Q: The target is the cyanobacterial immunity protein Imm1: MFVLDLSVEKWVGPLDEGHLIDNPTWQQIESAICELDGKTKTLVTLGADEETYMTIGGGKGGKYIVSVTFDNIDFYNSVDRSLGSKMEKLVVGGQLGNYPAKISVDLQTALLAAQTFARSGELEESVTWENSESLAMVGSAR

The starting binder is a nanobody, numbered sequentially along its chain: DVQLQESGGGLVQAGGSLRLSCAASGSTLSNYVTGWWRQAPGKEREFVARISISGTIRLADSVKGRFTISIDSAENTLALQMNRLKPEDTAVYYCFAFFFINYWGQGTQVTVSS

A model of the two together, with the target as the first chain:
């Protein structure tokens, strides 16, 4: 597969007892994403190298955010264009954060995006992607 | 959520130096991909420099050898040292931090006169 490592979190208080899985199977990746609960398991990272990776966060209420980069310069989020830019709270990376509703996607969308990226390093064509630059938060900058 | 405030911009002669600073509050910069973008009048925002979460630095080709980016973890600040400035470096410089979405400062003006 294109993805060479899988990083998962497991929060026990302030400590992350998660681990790295080298050369993961799709089944291991799928299970890690499905186990996201927005509490102790809030972030999964699919890595090809230091500069190329997909990050999937959330899990509470069936809501996930998905980010992809190929260079650590430009980042792309999956979006649901039927939703607006109102802010919603989500726990990702063990931290409560505020995120635009439109970057929240359901589990099926997150899994489809992850499968295409894990297999081929491509952005899934049936998913809508937007550059994170257009999703800026601070000062309502757009 | 992190809040970012830039400082250190100003007017400088070509060949001169400036040091930009970006103070962060609300969260620790080491949890983010952090860096600088710039925007000249009438142009699109242009990448300048970033530090990955693991500490790896990338600079735009146009500034390599002239600009240096760093984080001061104790002060929770991001810095951009700009040397051998050219008129084409004239722009508003924006500090950014990324974790699923971009967080931007308000910008600081750098003007390089010939």
């Amino acid at each position: 597969m294109f993805v060479l490592d899988l990083s998962v979190e497991k929060w026990v208080g302030p400590l992350d007892e998660g681990h790295l899985i080298d050369n993961p199977t799709w089944q291991q990746i799928e299970s890690a994403i499905c186990e996201l609960d927005g509490k102790t398991k809030t972030l999964v990272t699919l890595g090809a190298d230091e500069e190329t990776y997909m990050t999937i966060g959330g899990g509470k209420g069936g809501k996930y955010i998905v980010s992809v980069t190929f260079d650590n310069i430009d980042f792309y989020n999956s979006v649901d264009r039927s939703l607006g830019s109102k802010m919603e709270k989500l726990v990702v990376g063990g931290q409560l954060g505020n995120y635009p509703a439109k970057i929240s996607v359901d589990l099926q969308t997150a899994l489809l995006a992850a499968q295409t990226f894990a297999r081929s390093g491509e952005l899934e064509e049936s998913v809508t992607w937007e550059n994170s630059e257009s999703l800026a938060m601070v000062g309502s900058a757009r | 959520d992190v809040q970012l405030q830039e400082s250190g911009g100003g007017l400088v002669q070509a060949g001169g130096s400036l040091r930009l600073s970006c103070a962060a509050s609300g969260s620790t910069l080491s949890n983010y991909v952090t860096g600088w973008w710039r925007q000249a009048p009438g142009k699109e925002r242009e990448f300048v420099a970033r530090i990955s979460i693991s500490g790896t630095i990338r600079l735009a080709d146009s500034v390599k050898g002239r600009f240096t980016i760093s984080i001061d973890s104790a002060e929770n600040t991001l810095a951009l040292q700009m040397n051998r400035l050219k008129p084409e470096d004239t722009a508003v410089y924006y500090c950014f931090a990324f974790f699923f979405i971009n967080y931007w400062g308000q910008g600081t003006q750098v003007t390089v006169s010939s």

Where do they meet?

A: The nanobody's CDR3 lies against target strands carrying Leu43, Thr55, Ile65 and Val92, beside a helix bearing Ser132. CDR2 meets the target loops around Glu51 and Asn72. All structures and verdicts here come from computation, not from measured affinity. Each step is compared with the template, the best design so far.

Q: The first step is F99I with N102A, in CDR3. Phe99 touches the target's Leu43 and Val92, and Asn102 hydrogen-bonds to its Ser132. What happens?

A: The pair is predicted to bind far more weakly. No reliable binding geometry emerges, and either substitution could be responsible.

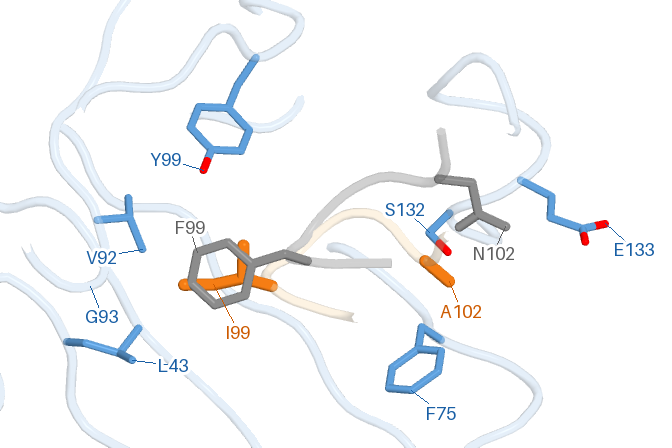
F99I and N102A near target Leu43, Val92 and Ser132, with old side chains gray, new ones orange and target residues blue. Each close-up shows one of several predicted models, with close polar atoms joined by dashes; the discussion ignores those that don't recur across predictions.

Q: What about F99L with F100L? Phe100 nestles among target residues including Leu43, Thr55, Ile65, Val92 and Tyr99, and its backbone hydrogen-bonds to the target's Asn77.

A: This is far inferior by the score. Leu99 makes no lasting contact, while Leu100 keeps the hydrogen bond but touches fewer residues. Leucine may lack the reach at one or both positions.

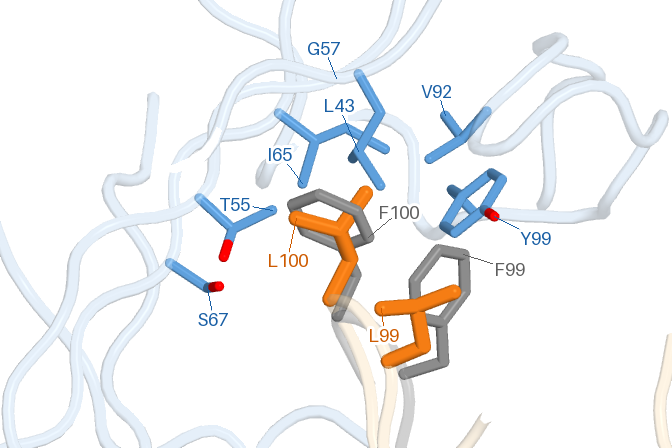
F99L and F100L with target Leu43, Thr55, Ile65 and Val92.

Q: And F99H alone, replacing the ring against target Leu43 and Val92?

A: It is predicted to destabilize the complex severely, leaving the placement uncertain. Histidine is smaller and more polar, so this greasy patch probably needs a large nonpolar ring.

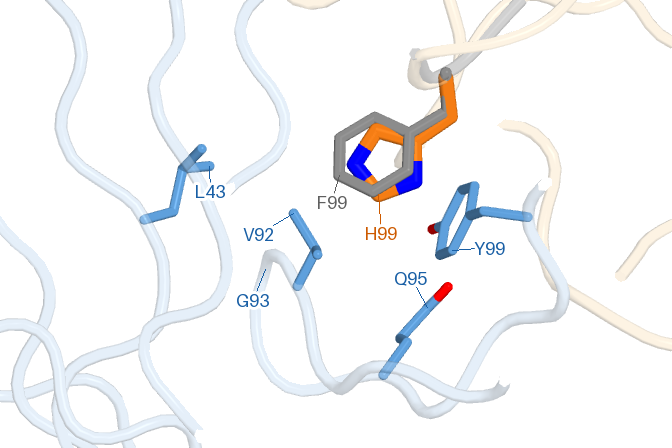
F99H beside target Leu43 and Val92.

Q: Next is V33Y with N102W. Val33, in CDR1, touches target Phe75, and Asn102 bonds to target Ser132.

A: Predicted binding is much weaker, with no trustworthy arrangement. Either bulky ring might crowd the interface.

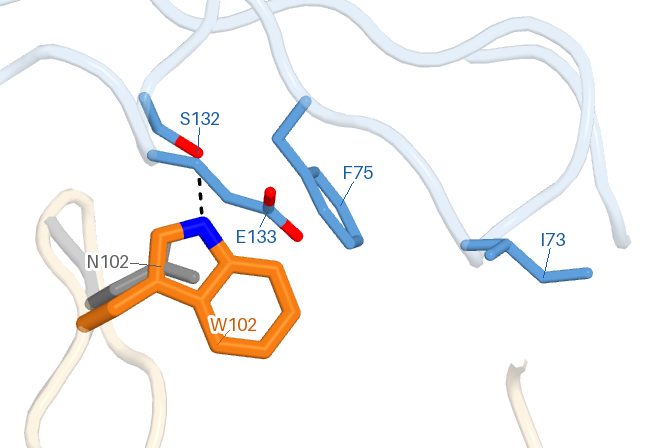
N102W near target Phe75, Ser132 and Glu133.

Q: How does V33F with I101V fare? Val33 meets the target's Phe75, and Ile101 its Tyr99.

A: By the score it is far inferior, and its position on the target is unresolved. A second failure with a ring at binder position 33 hints at limited room, though neither isolates that substitution.

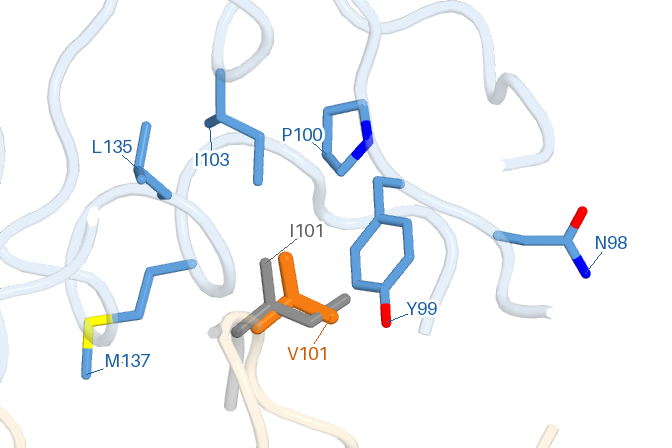
I101V near target Tyr99 and Pro100.

Q: And S54N with I101Y? Ser54, in CDR2, hydrogen-bonds to target Glu50, while Ile101 rests against target Tyr99.

A: These are predicted to destabilize the complex greatly. Both side chains grow, but without a dependable structure the cause stays open.

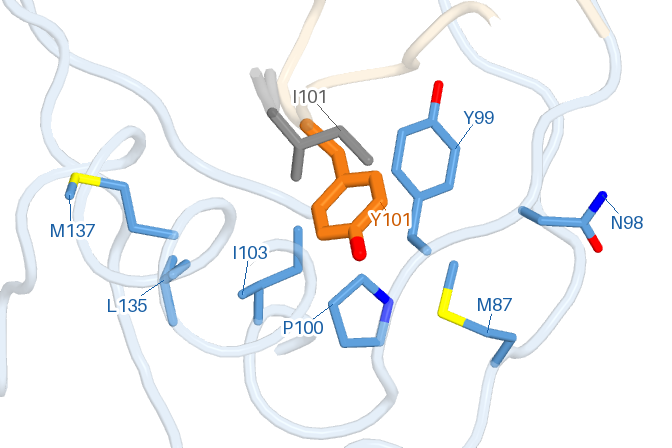
I101Y near target Tyr99, Pro100 and Ile103.

Q: What of F100K with N102A, replacing the ring among the target's strands and the hydrogen bond to its Ser132?

A: The variant is predicted to bind far more weakly and finds no convincing fit. Burying a charge among nonpolar residues is probably costly, although Ala102 may contribute.

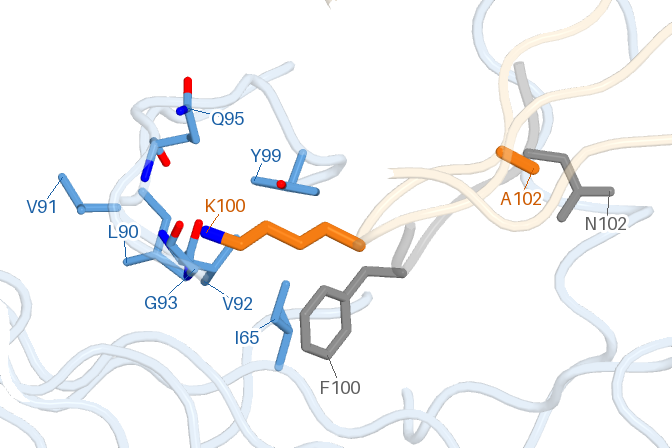
F100K and N102A, laid onto the earlier design's pose, near target Ile65 and Val92.

Q: Now F98D with Y103F. Phe98 touches the target's Phe75 and Ser132, and Tyr103 its Val138.

A: The result is far inferior by the score, with no credible docking. Trading a ring for a charge beside target Phe75 seems the harsher substitution, but the two are not separated.

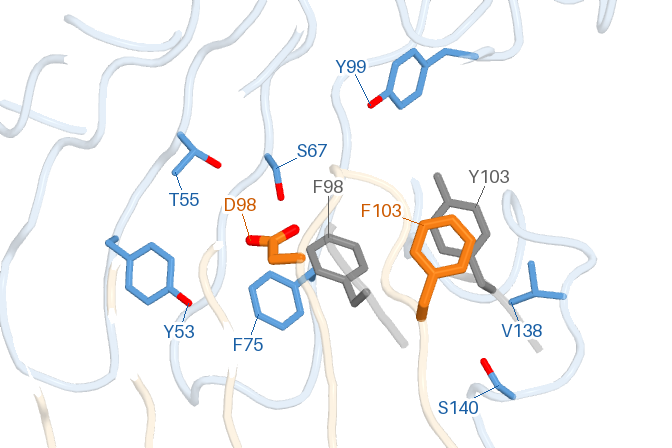
F98D and Y103F with target Phe75 and Val138.

Q: Then T34V with N102F? Thr34 has no consistent target contact, and Asn102 bonds to target Ser132.

A: This pair is predicted to bind more tightly and becomes the template. Phe102 gives up the hydrogen bond but lies against the target's Phe75, Ser132 and Glu133, while Val34 stays out of contact. The broader packing is a plausible cause, though Val34 could help indirectly.

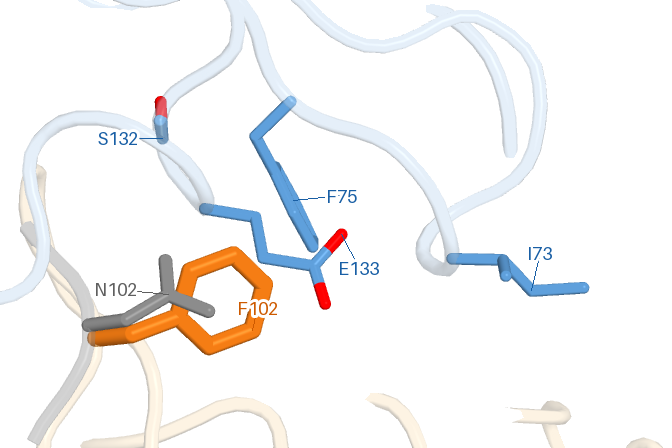
N102F with target Phe75, Ser132 and Glu133.

Q: What does F102G do, removing that ring from target Phe75, Ser132 and Glu133?

A: It is predicted to destabilize the complex sharply. Glycine only grazes the target's Ser132 and Ala136, and a new contact between binder Trp104 and target Glu133 does not compensate. The ring's packing appears important, though glycine may also loosen the loop.

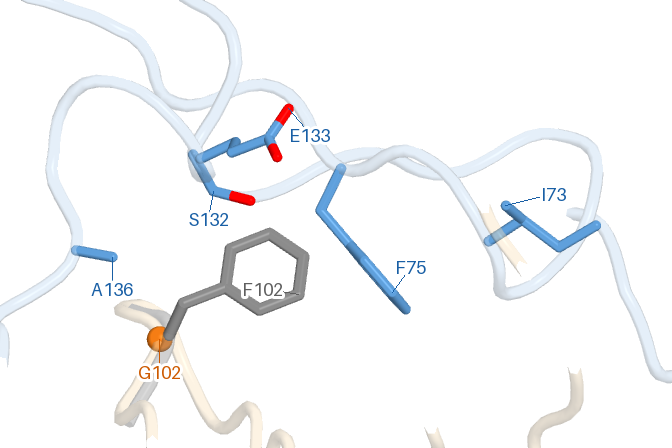
F102G near target Phe75, Ser132 and Ala136.

Q: Consider F99K with I101R. Phe99 covers the target's Leu43 and Val92, and Ile101 touches its Tyr99.

A: Much weaker binding is predicted. Arg101 still touches target Tyr99 and hydrogen-bonds to the backbone of target Asn98, but Lys99 leaves the nonpolar patch, and neighboring Phe100 loses contacts. That fits a need for phenylalanine at binder position 99.

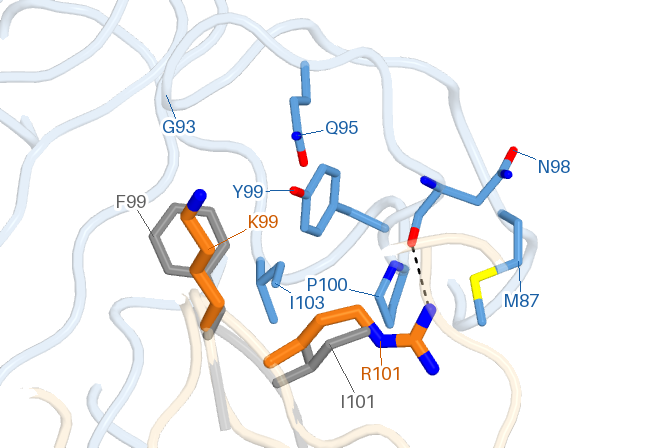
F99K and I101R with target Gly93, Asn98 and Tyr99.

Q: And R50Q with F98M? Arg50 forms a salt bridge with target Glu51 and hydrogen-bonds to the backbone of target Asp71 and Asn72. Phe98 meets the target's Phe75 and Ser132.

A: It comes out far inferior by the score. Of those target contacts, Gln50 keeps only the bond to Asn72, and Met98 only Phe75. Losing charge pairing at an acidic loop probably hurts, as may losing the ring.

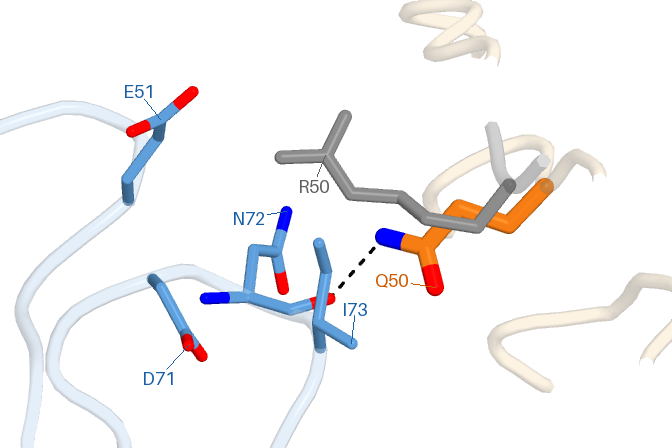
R50Q beside target Glu51, Asp71 and Asn72.

Q: How about R58K with I101V? Arg58 also forms a salt bridge with target Glu51, and Ile101 touches target Tyr99.

A: Predicted binding is essentially unchanged, so the template stays. Lys58 trades the bridge for contact with target Ile73, and Val101 touches target Tyr99 and Val138. Valine's acceptability here points toward V33F as the earlier problem.

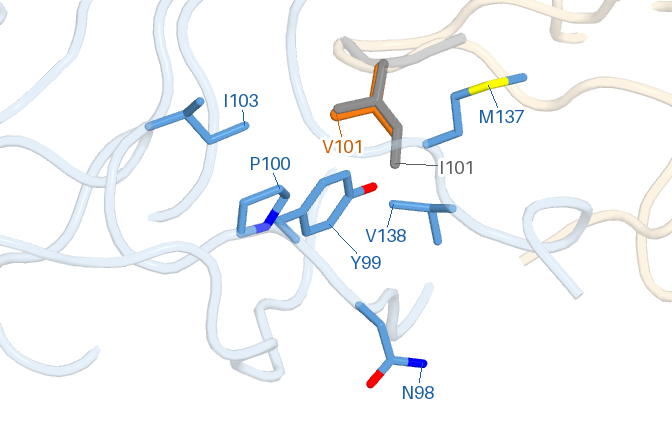
I101V with target Tyr99 and Val138.

Q: What happens with I53R, at a CDR2 position with no regular target contact?

A: It is predicted to stabilize the complex and is carried forward. Arg53 merely brushes target Leu43, so the contacts do not explain the gain.

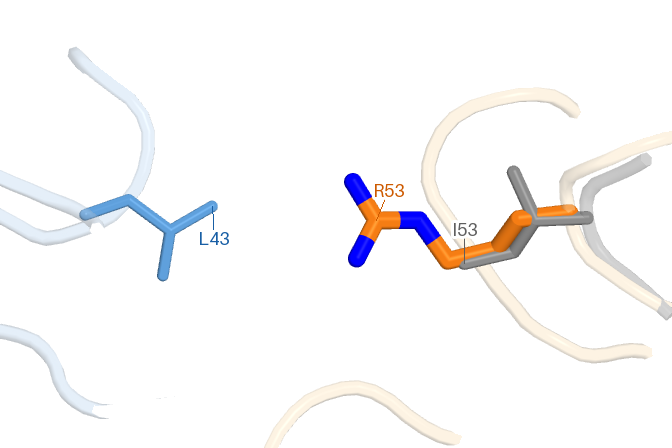
I53R near target Leu43.

Q: Next, T56S with F100M. Thr56 touches target Glu50, and Phe100 fills the hollow around target Thr55, Ile65 and Val92.

A: The pair is superior by the score and becomes the template. Ser56 only skims the target's Glu50 and Glu51. Met100 touches fewer residues than phenylalanine did, but keeps target Thr55, Ile65, Ser67 and Val92, plus the backbone bond to Asn77. Elsewhere, binder Val33 gains target Asn72, and binder Trp37 gains target Glu133. Flexible methionine may let the nanobody settle better, but neither substitution can be credited alone.

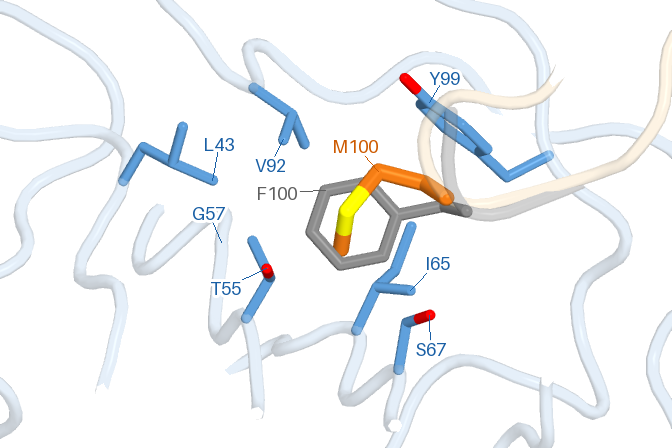
F100M among target Thr55, Ile65, Ser67 and Val92.

Q: And M100R with I101N, replacing that methionine and the isoleucine against target Tyr99?

A: Binding is predicted to be far weaker, with no well-defined complex. As with lysine, a charge in the hollow is the likely trouble, though Asn101 also removes nonpolar surface.

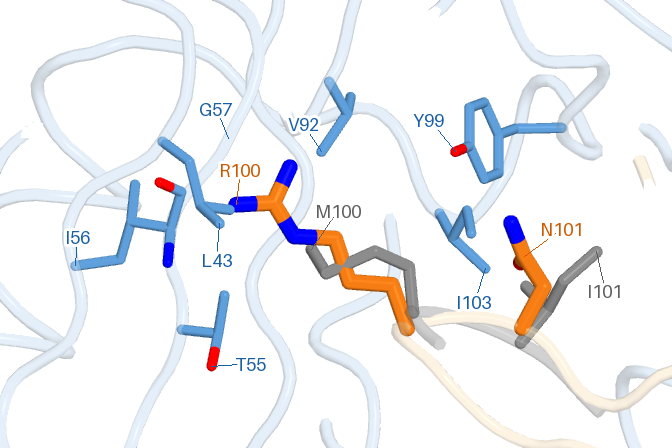
M100R and I101N, laid onto the earlier design's pose, near target Thr55, Val92 and Tyr99.

Q: What about R50H with R58M? Both arginines form salt bridges with target Glu51, and Arg50 also bonds to the target backbone.

A: This is inferior by the score. His50 keeps its hold on target Asn72 and Met58 touches target Ile73, but both bridges vanish, and binder Val33 loses its contacts. Leaving target Glu51 unpaired probably contributes.

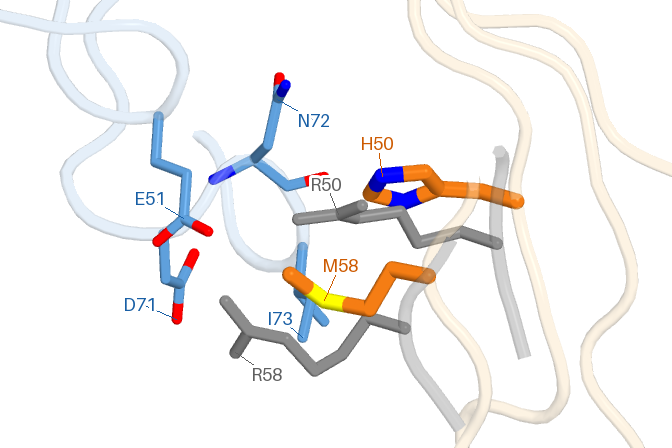
R50H and R58M with target Glu51, Asn72 and Ile73.

Q: Which design is best overall?

A: The one carrying T34V, I53R, T56S, F100M and N102F, which is far superior to the start by the score and has a confidently predicted interface: DVQLQESGGGLVQAGGSLRLSCAASGSTLSNYVVGWWRQAPGKEREFVARISRSGSIRLADSVKGRFTISIDSAENTLALQMNRLKPEDTAVYYCFAFFMIFYWGQGTQVTVSS

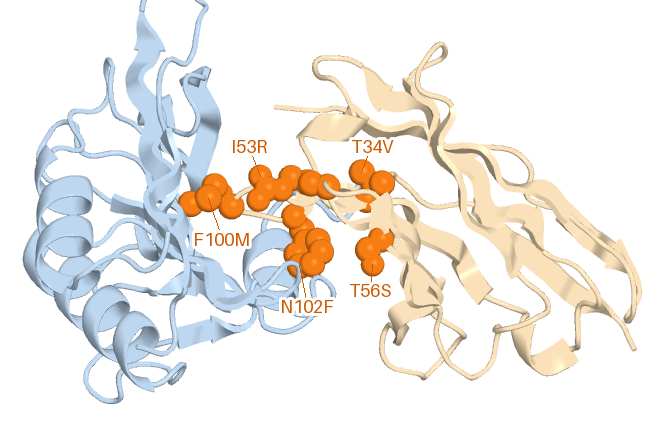
The whole final complex, with the target pale blue, the binder pale orange and side chains that differ from the start as orange spheres.

Q: What does this target want from a binder?

A: The predictions favor a nonpolar CDR3. Phe99 covers the target's Leu43 and Val92, and every variant replacing it fares badly. Binder position 100 suits methionine or phenylalanine, with its backbone bonded to target Asn77. Phe98 and Phe102 both lean on target Phe75, while isoleucine or valine serves at binder position 101.

In CDR2, they favor Arg50 pairing with target Glu51 and bonding to the neighboring loop's backbone, with Arg58 apparently more negotiable. Arg53 helps for unclear reasons.

They disfavor histidine at binder position 99 and glycine at 102. On the less direct evidence of paired substitutions, they also disfavor charges at binder positions 98 to 100 and rings in place of Val33.